The target is a CzcE family metal-binding protein from Pseudomonadota, possibly a single domain of it.

Target sequence: MTPTQRAALFGSPAPVPTATRTITLASGMKYVNVNSGETVAFKAEAQTVAWTFLESIQGTSVRMSTILPDIPESQGIWVHVSRSKLLTP

Starting minibinder sequence: MRVEIELDKDNNGELKYYAKLYDDGEDEPVEVFVFDVNKSEDGVKLYFGNPGLPYKVKAYSSKDYLRVRLYENGKLFLKAEFDKKTLTSKQL

This is the structural model for those sequences.
């Protein structure tokens, strides 16, 4: 599985203006929580990149470097995608 | 493989339990399972890792402990316990 194919299991790139919130990536950051289906901008030193997360029925976790491999600050951060409220009343 | 359970904050400052699964000799987890802190609830939570990966987890919470059981392809292969009083974990 290519890196692009692996990232696609968790969502897709998005235009930064479509993000509803921004998370600034900081040194020592370990854990980030996002919602299923949410578009989030991740602000790094050199650039800001937005991602739309797929709905996850039971929730999932992924290394941020899997979805943002070109962002050095993503190393060492785990993203928790909270379970879908739309698919799991 | 080994599992560690950590109580730590997310980016919003909310405490969560992180059950971290490691390959032998590795210092970065291959999977992380996340559980909300619930002081009054007995329950089983089922989490899945990356899509297509064989790991599943059941968690059992009580006043004093969070206990997790990890399954690979339906077979139990690791158990761990987090002691809520000492804030330490051990593999069972």
């Amino acid at each position: 599985m290519t890196p692009t194919q692996r990232a696609a299991l968790f969502g897709s790139p998005a235009p930064v203006p479509t993000a509803t919130r921004t998370i600034t990536l900081a040194s020592g950051m370990k854990y980030v929580n996002v919602n299923s289906g949410e578009t989030v901008a991740f602000k790094a030193e050199a650039q800001t990149v937005a991602w739309t997360f797929l709905e996850s029925i039971q929730g999932t976790s992924v290394r941020m470097s899997t979805i943002l491999p070109d962002i050095p600050e993503s190393q060492g951060i785990w993203v928790h995608v909270s379970r879908s409220k739309l698919l799991t009343p | 493989m080994r599992v560690e359970i950590e109580l730590d904050k997310d980016n919003n400052g909310e405490l969560k339990y992180y059950a971290k699964l490691y390959d032998d000799g590795e210092d970065e987890p291959v999977e992380v399972f996340v559980f909300d802190v619930n002081k009054s609830e007995d329950g089983v939570k089922l989490y899945f890792g990356n899509p297509g990966l064989p790991y599943k987890v059941k968690a059992y919470s009580s006043k004093d402990y969070l206990r997790v059981r990890l399954y690979e392809n339906g077979k139990l292969f690791l158990k761990a316990e987090f002691d809520k009083k000492t804030l330490t974990s051990k593999q069972l």

All structures and outcomes below are computed, and any judgment of binding describes predicted interface quality that no experiment has tested.

## Mutant 1: D10->M

The starting design serves as the template. Its D10, in the first strand, rests against target N33 and is changed to methionine.

The mutant comes out behind in the prediction, and the template is kept. M10 retains the N33 contact and reaches target H80, while binder N50 gains contact with target S61. These additions do not explain the decline, although a long nonpolar side chain may be poorly suited to such polar neighbors.

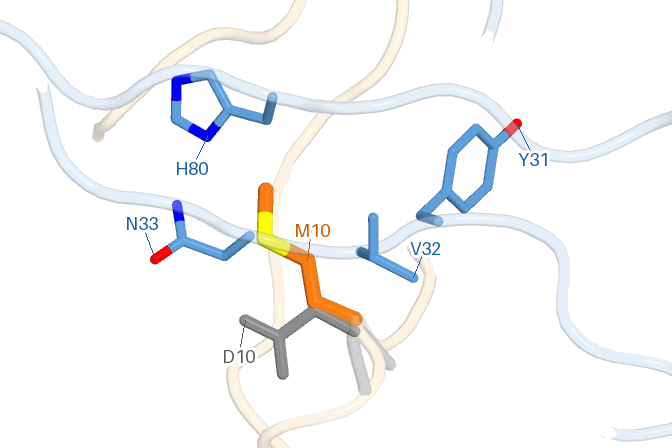
D10->M is shown with the old side chain in gray, the new one in orange, and target Y31, V32, N33 and H80 in blue. The close-ups each come from a single predicted structure, whose polar contacts are dashed; only those that persist from model to model count as bonds in the text.

## Mutant 2: E6->R

Binder E6, also in the first strand, forms a salt bridge with target K30 and a hydrogen bond to target Y31. Arginine reverses its charge.

The calculation disfavors this mutation, so E6 stays. R6 makes no lasting contact with the target, and a new hydrogen bond from binder K20 to Y31 apparently does not compensate. The likely cause is the loss of a carboxylate that can both pair with a lysine and accept a hydrogen bond from a tyrosine.

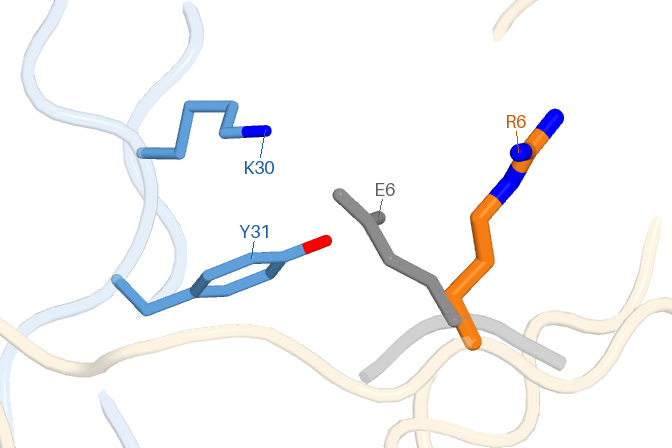
E6->R is shown beside target K30 and Y31.

## Mutant 3: E6->L, E28->V, P51->L

Three binder positions receive aliphatic side chains. In the template, E6 engages target K30 and Y31, the loop residue E28 forms a salt bridge with target R63, and P51, in another loop, lies against F10 of a target helix.

The combination falls far behind in the prediction and is dropped. The binder can no longer be placed reliably on the target. Removing two salt bridges at once is a plausible cause, but the result does not separate the three mutations.

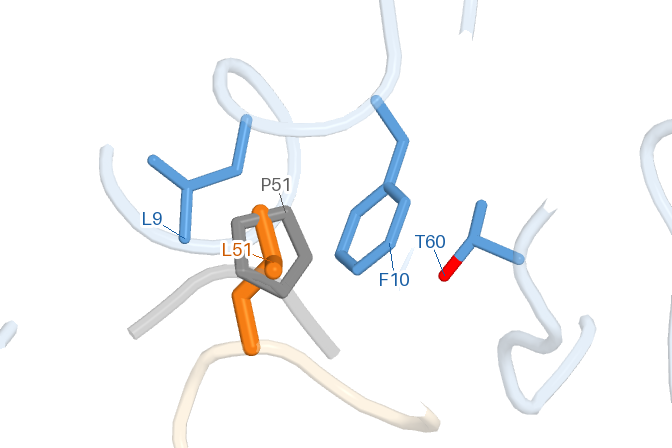
P51->L is shown with target L9, F10 and T60.

## Mutant 4: N11->V, K16->Q, N50->Q

Binder N11, in a loop, shares a main-chain hydrogen bond with target Y31, contacts target V32 and hydrogen-bonds to the backbone of target N33. Binder K16, in the second strand, only grazes N33, and the loop residue N50 touches target F10.

This mutant is strongly disfavored by the calculation, leaving the template unchanged. V11 preserves the Y31 bond and the V32 contact and adds target M29, but the bond to N33 is gone. Q16 remains marginal, and Q50 touches target F10 and V62. Valine has no amide with which to bond to N33, which may account for the decline, though the other mutations could contribute.

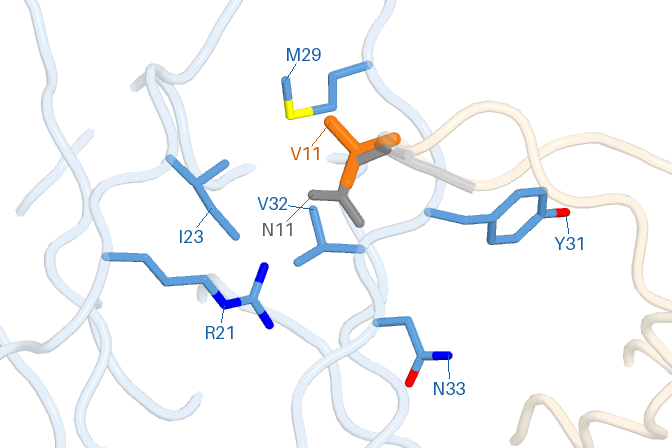
N11->V is shown among target R21, I23, M29, Y31, V32 and N33.

## Mutant 5: E28->K, V32->P, N50->Q

In the template, E28 pairs with target R63 and N50 touches target F10. Binder V32, in the third strand, bonds through its backbone to target S61 and sits against target W78.

The prediction puts the mutant well behind, with no dependable binding arrangement, and it is set aside. Lysine would bring a positive charge toward R63, and proline lacks a backbone NH and tends to disrupt strands. Either could be damaging, but neither is tested alone here.

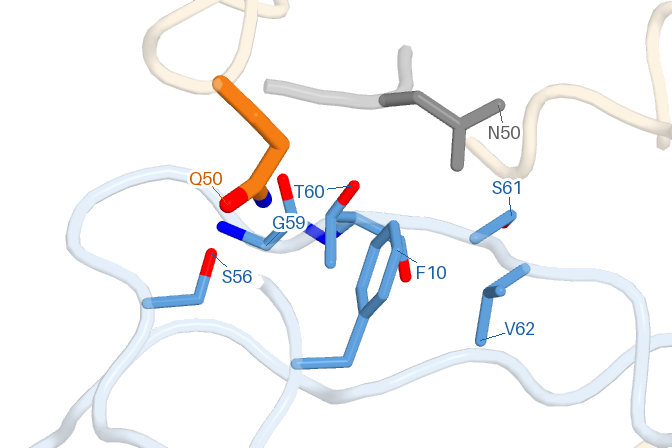
N50->Q is overlaid on the template's pose, with target F10, S56, G59, T60, S61 and V62.

## Mutant 6: V34->T

Binder V34 lies in the third strand, against target H80. Threonine keeps nearly the same shape while exchanging a methyl group for a hydroxyl.

The calculation strongly disfavors the exchange, and valine is retained. The modelled complex becomes too uncertain for contacts to be assigned. Because size hardly changes, the position probably needs a nonpolar surface, as a hydroxyl covered by the histidine ring might give up water without finding another partner.

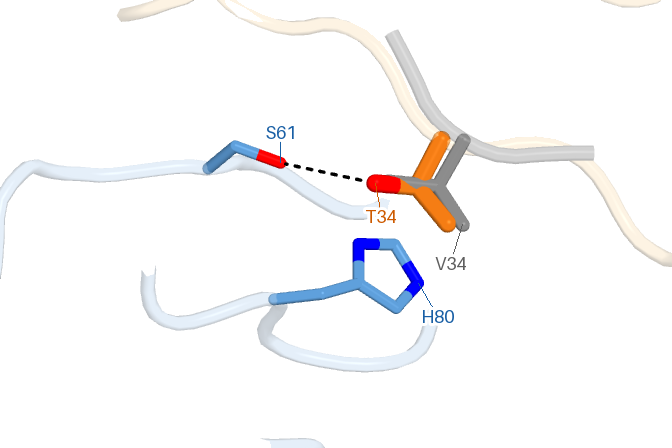
V34->T is shown with target S61 and H80.

## Mutant 7: N11->L

Leucine replaces binder N11, which contacts target V32 and hydrogen-bonds to the main chain of target Y31 and N33.

This single mutation comes out far behind and is not adopted. No convincing docked structure emerges. Leucine resembles asparagine in size and branching but has no polar side-chain atoms, suggesting that the amide helps fasten this loop to the target strand. The lost N33 bond in mutant 4 fits that reading.

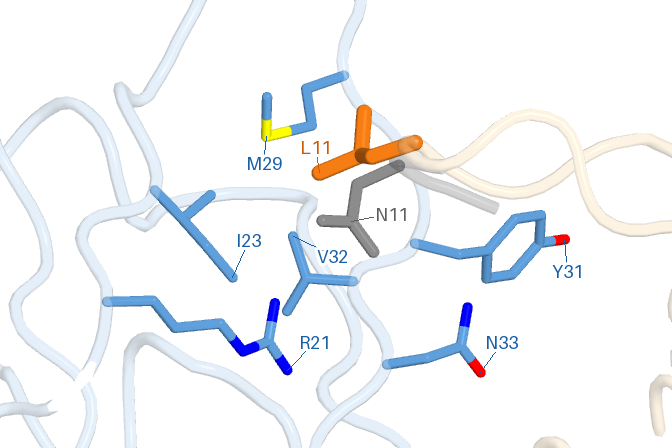
N11->L is shown among target R21, I23, M29, Y31, V32 and N33.

## Mutant 8: N11->T, E28->Q, E31->D

All three replacements are polar. Binder N11 lies along target Y31, V32 and N33, binder E28 pairs with target R63, and binder E31, in the third strand, makes only glancing contact with target W78.

The set is heavily disfavored, and the template stands. The binder's position on the target is left unresolved. Threonine may be unable to reproduce the reach and bonding geometry of asparagine, and glutamine cannot form the salt bridge, but their shares of the loss, and that of D31, are unknown.

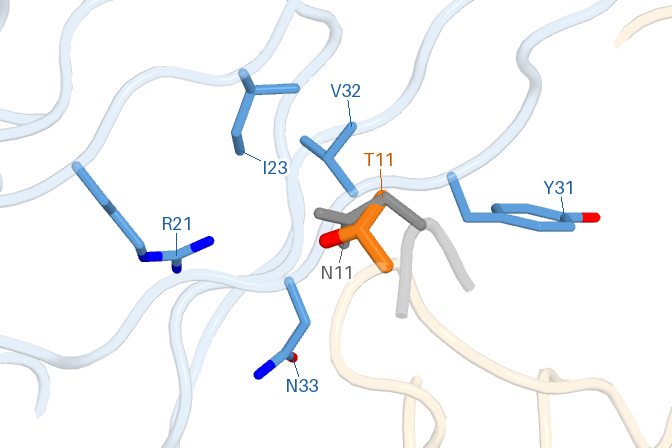
N11->T is shown with target R21, I23, Y31, V32 and N33.

## Mutant 9: E6->G

Glycine removes the binder side chain that pairs with target K30 and hydrogen-bonds to target Y31.

In the prediction this mutant trails the template by a wide margin, so it is discarded. As with arginine, position 6 loses its hold on the target while binder K20 bonds to Y31. The shared loss points to the carboxylate as the useful feature. Glycine may fare worse than arginine because it also destabilizes the strand.

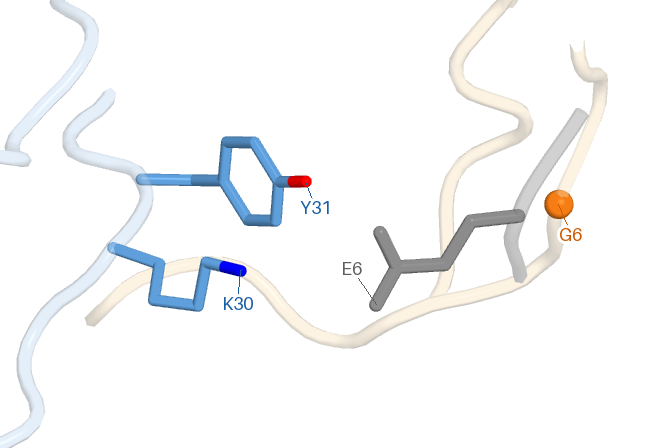
E6->G is shown beside target K30 and Y31.

## Mutant 10: D8->W, Y18->L, E28->Y

Binder D8, in the first strand, forms another salt bridge with target K30 and leans on target Y31. Binder Y18, in the second strand, also contacts Y31, while E28 pairs with target R63.

The calculation strongly disfavors the trio, and none is carried forward. It yields no trustworthy complex. Two charge pairs are removed and the side chains around Y31 are reshaped, so several causes are possible and none can be singled out.

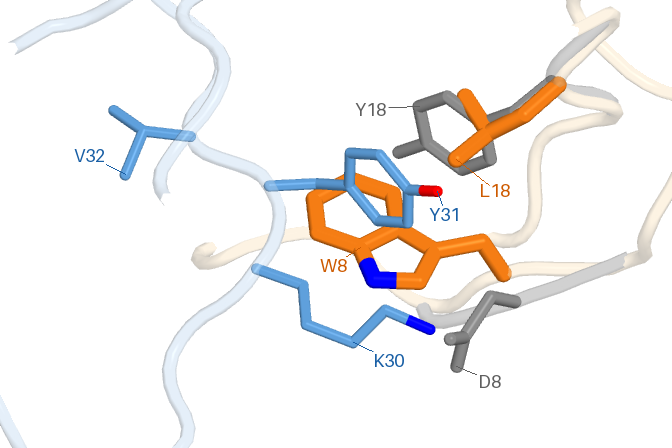
D8->W and Y18->L are overlaid on the template's pose, with target K30, Y31 and V32.

## Mutant 11: Y18->F, P29->Y, V34->Y

In the template, Y18 contacts target Y31, the loop residue P29 makes a backbone hydrogen bond to target R63, and V34 rests on target H80.

The mutant comes out far behind, and the template is unchanged. Its placement is too doubtful to interpret. Tyrosine could crowd the space that valine fills beside H80, although freeing the loop from its proline or removing the Y18 hydroxyl might also matter.

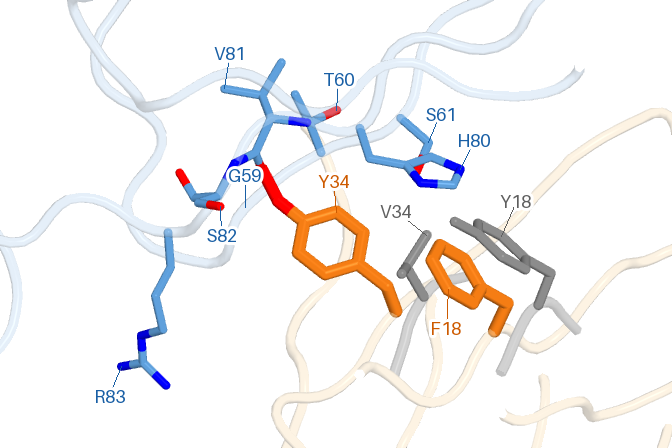
V34->Y and Y18->F are shown with target G59, T60, S61, H80, V81, S82 and R83.

## Mutant 12: N11->I, K20->S, F48->E

Binder N11 makes two hydrogen bonds to the target strand that carries Y31 and N33. Binder K20, in the second strand, just brushes Y31, and F48, in the fourth, lies against target Q58.

These mutations are sharply disfavored as a group and are dropped. The model does not settle on a credible interface. Losing the N11 amide may be enough, given mutant 7, so the result says little about S20 or E48.

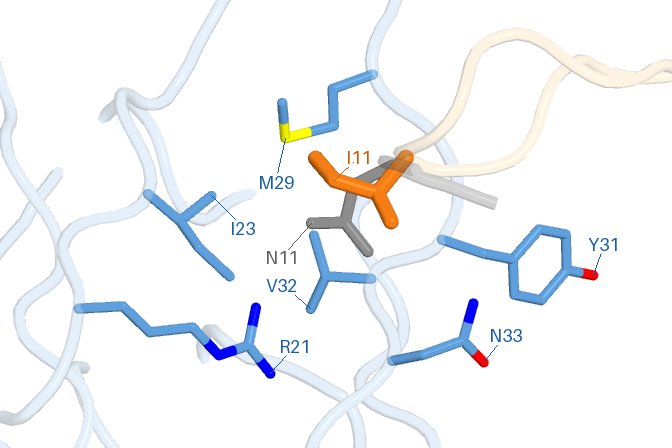
N11->I is shown among target R21, I23, M29, Y31, V32 and N33.

## Mutant 13: V32->H

Histidine replaces binder V32, whose side chain contacts target W78 and whose backbone bonds to target S61.

The prediction places this mutant far behind, and V32 remains. No reliable bound arrangement is obtained. A compact, nonpolar, strand-favoring residue probably suits the tryptophan surface, whereas the larger and more polar imidazole may hold the two chains apart.

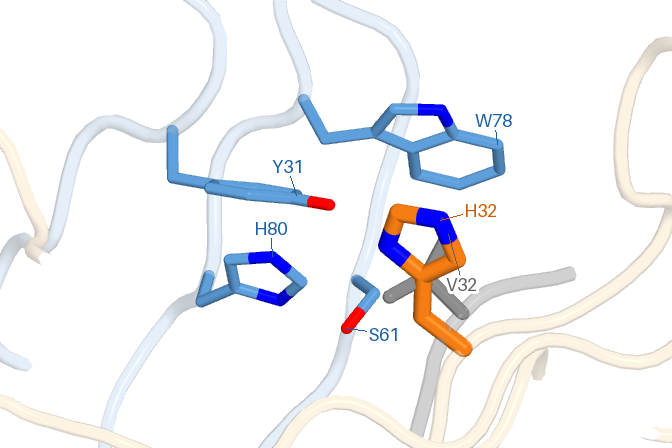
V32->H is shown with target Y31, S61, W78 and H80.

## Mutant 14: N11->M, P29->N, V32->L

The template's N11 bonds to the backbone of target Y31 and N33. Its P29 and V32 use their own backbones to bond to target R63 and S61, respectively, and V32 also touches target W78.

The calculation disfavors the mutant by a large margin, and it is not kept. The docking is again uncertain. Methionine, like the other replacements at position 11, lacks the amide, so this result cannot show whether N29 or L32 would be tolerated alone.

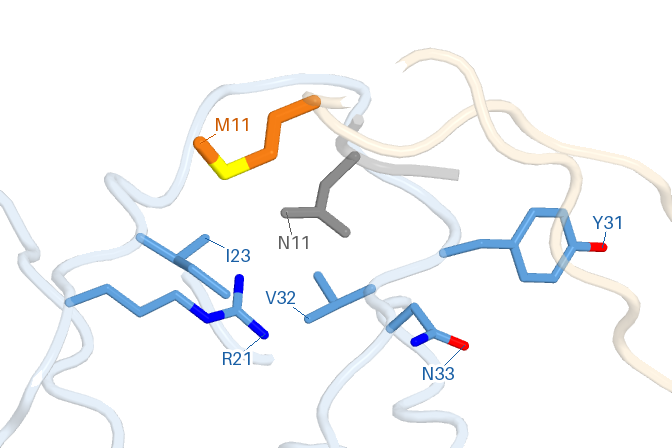
N11->M is overlaid on the template's pose, with target R21, I23, Y31, V32 and N33.

## Mutant 15: F48->N

Binder F48, in the fourth strand, presents its aromatic ring to target Q58. It is changed to the smaller, polar asparagine.

The mutation is favored by the calculation, and this mutant becomes the template. N48 keeps the Q58 contact and adds a hydrogen bond to that residue involving backbone atoms. A phenyl ring probably gains little beside a glutamine, and a smaller side chain may let the chains approach closely enough to bond.

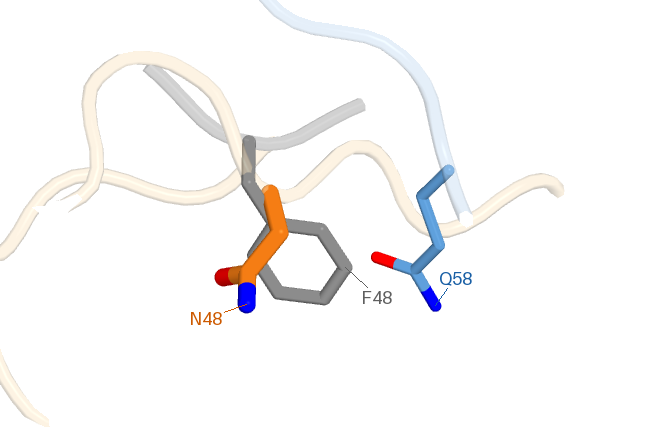
F48->N is shown beside target Q58.

## Mutant 16: G49->K

The next binder residue, G49, lies in a loop and forms a backbone hydrogen bond with target T60. Lysine introduces a long, positively charged side chain.

This mutant comes out far behind the new template, which is retained. The binder has no well-defined place on the target. Glycine may allow a close approach or a backbone conformation that lysine cannot match, and repulsion from target R63 is another possibility.

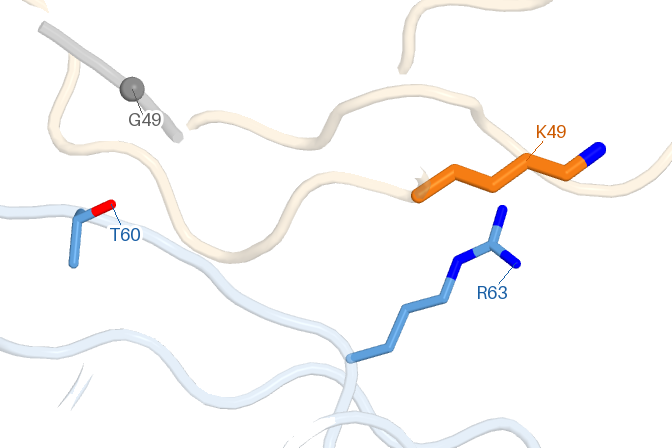
G49->K is overlaid on the template's pose, with target T60 and R63.

## Mutant 17: V30->E, P51->I, L53->S

Binder V30, in the third strand, lightly touches target R63 and W78. Of the two binder loop residues, P51 contacts target F10 and L53 has no persistent partner on the target.

The combination comes out ahead in the prediction and becomes the template, with N48 retained. I51 contacts target L9, F10 and T60 and makes a backbone hydrogen bond to T60. E30 stays peripheral, and S53 remains out of contact. Elsewhere, binder N50 gains contact with target S61, while binder E6 loses its packing against target Y31, P29 its packing against W78, and V32 its backbone bond to S61.

Isoleucine is the likeliest contributor, since it offers nonpolar surface to the target helix and a backbone NH that proline lacks. The mutations are not separated, however, so this remains an inference. The similar P51->L in mutant 3 is no test of it, because two salt bridges were removed at the same time.

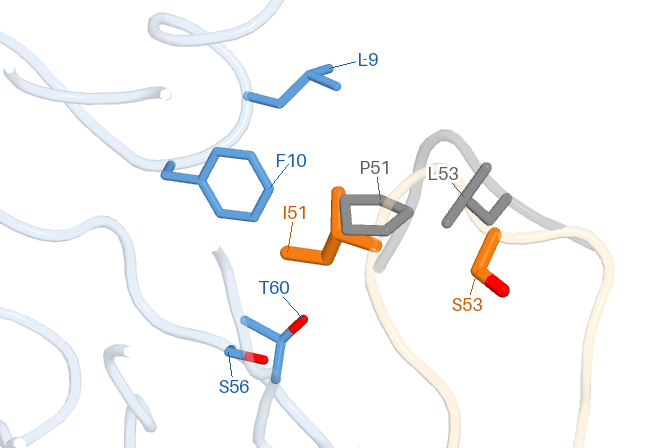
P51->I and L53->S are shown with target L9, F10, S56 and T60.

## Mutant 18: E41->K

Binder E41 sits in a loop and makes no consistent contact with the target. Lysine reverses its charge.

The mutant is about level with the template in the prediction and is not adopted. K41 also stays clear of the target. Binder K39 now lies near the like-charged target R83, without evident cost. Position 41 is probably too remote from the interface for its charge to matter much.

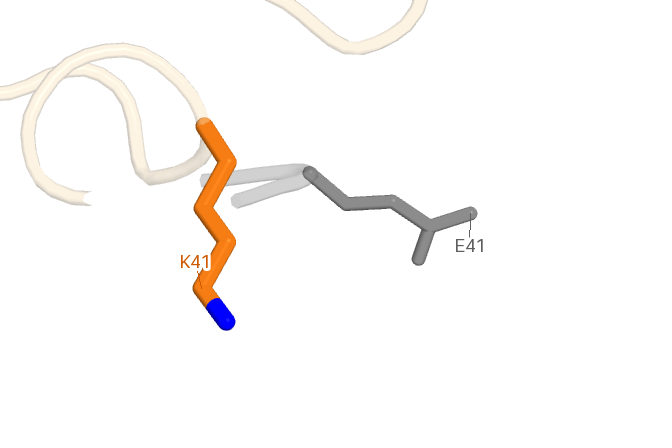
E41->K is shown with the template binder overlaid on the mutant's pose and no target residue near enough to draw.

## Mutant 19: D10->N

In the current template, binder D10 touches target Y31 and N33. Asparagine preserves its size and removes its charge.

The calculation has no clear preference, so D10 is kept. N10 maintains the Y31 contact but not the one with N33. Taken with the methionine result, this suggests that a short polar side chain matters more here than a negative charge.

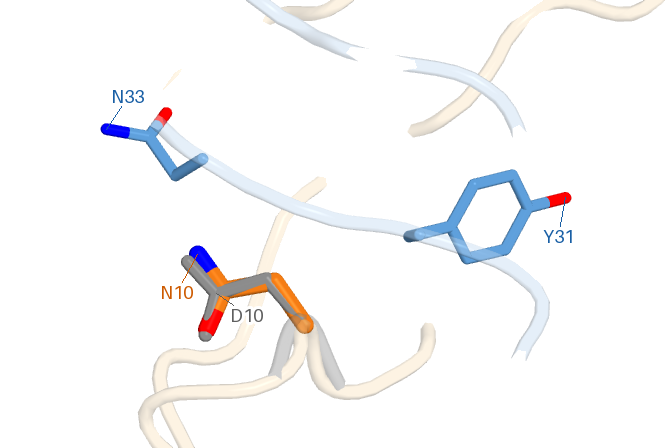
D10->N is shown with target Y31 and N33.

## Final design and target preferences

The best design is mutant 17, which differs from the start by V30->E, F48->N, P51->I and L53->S. It comes out far ahead of the starting design, and its interface is predicted with confidence.

Final sequence: MRVEIELDKDNNGELKYYAKLYDDGEDEPEEVFVFDVNKSEDGVKLYNGNIGSPYKVKAYSSKDYLRVRLYENGKLFLKAEFDKKTLTSKQL

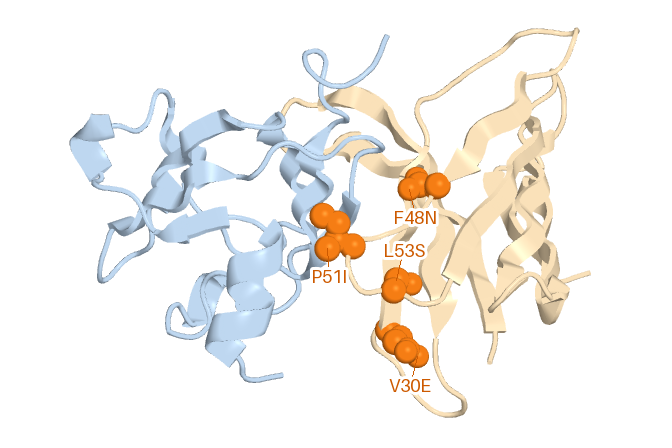
The whole final complex is shown with the target in pale blue, the binder in pale orange, and side chains that differ from the start as orange spheres.

Along target K30 to N33, the predictions favor a precise polar fit. Binder E6 and D8 pair with K30, with the case for an acid clearest at position 6, and Y18 lies against Y31. Position 11 favors asparagine, which bonds to the target backbone. Every mutant lacking it falls far behind, although only leucine is tested alone. Position 10 accepts aspartate or asparagine.

Against target W78 and H80, the predictions favor compact nonpolar side chains, namely the valines at binder positions 32 and 34. Nearby, binder P29 bonds through its backbone to target R63. The salt bridge from binder E28 to R63 is not among the final design's main contacts, and its value is never isolated.

The gains come from mutants altered around binder positions 48 to 51. Asparagine is favored over phenylalanine at 48, though its Q58 contact is not prominent in the final model, and glycine is favored over lysine at 49. Binder N50 hydrogen-bonds to the backbone of target S61. Isoleucine at 51, supported only as part of a triple mutation, meets target L9 and F10 and bonds to T60.

The predictions argue against removing the acid at binder position 6, placing a long nonpolar residue at 10, giving up the amide at 11, adding polarity or bulk at 32 and 34, and putting a large charged side chain at 49.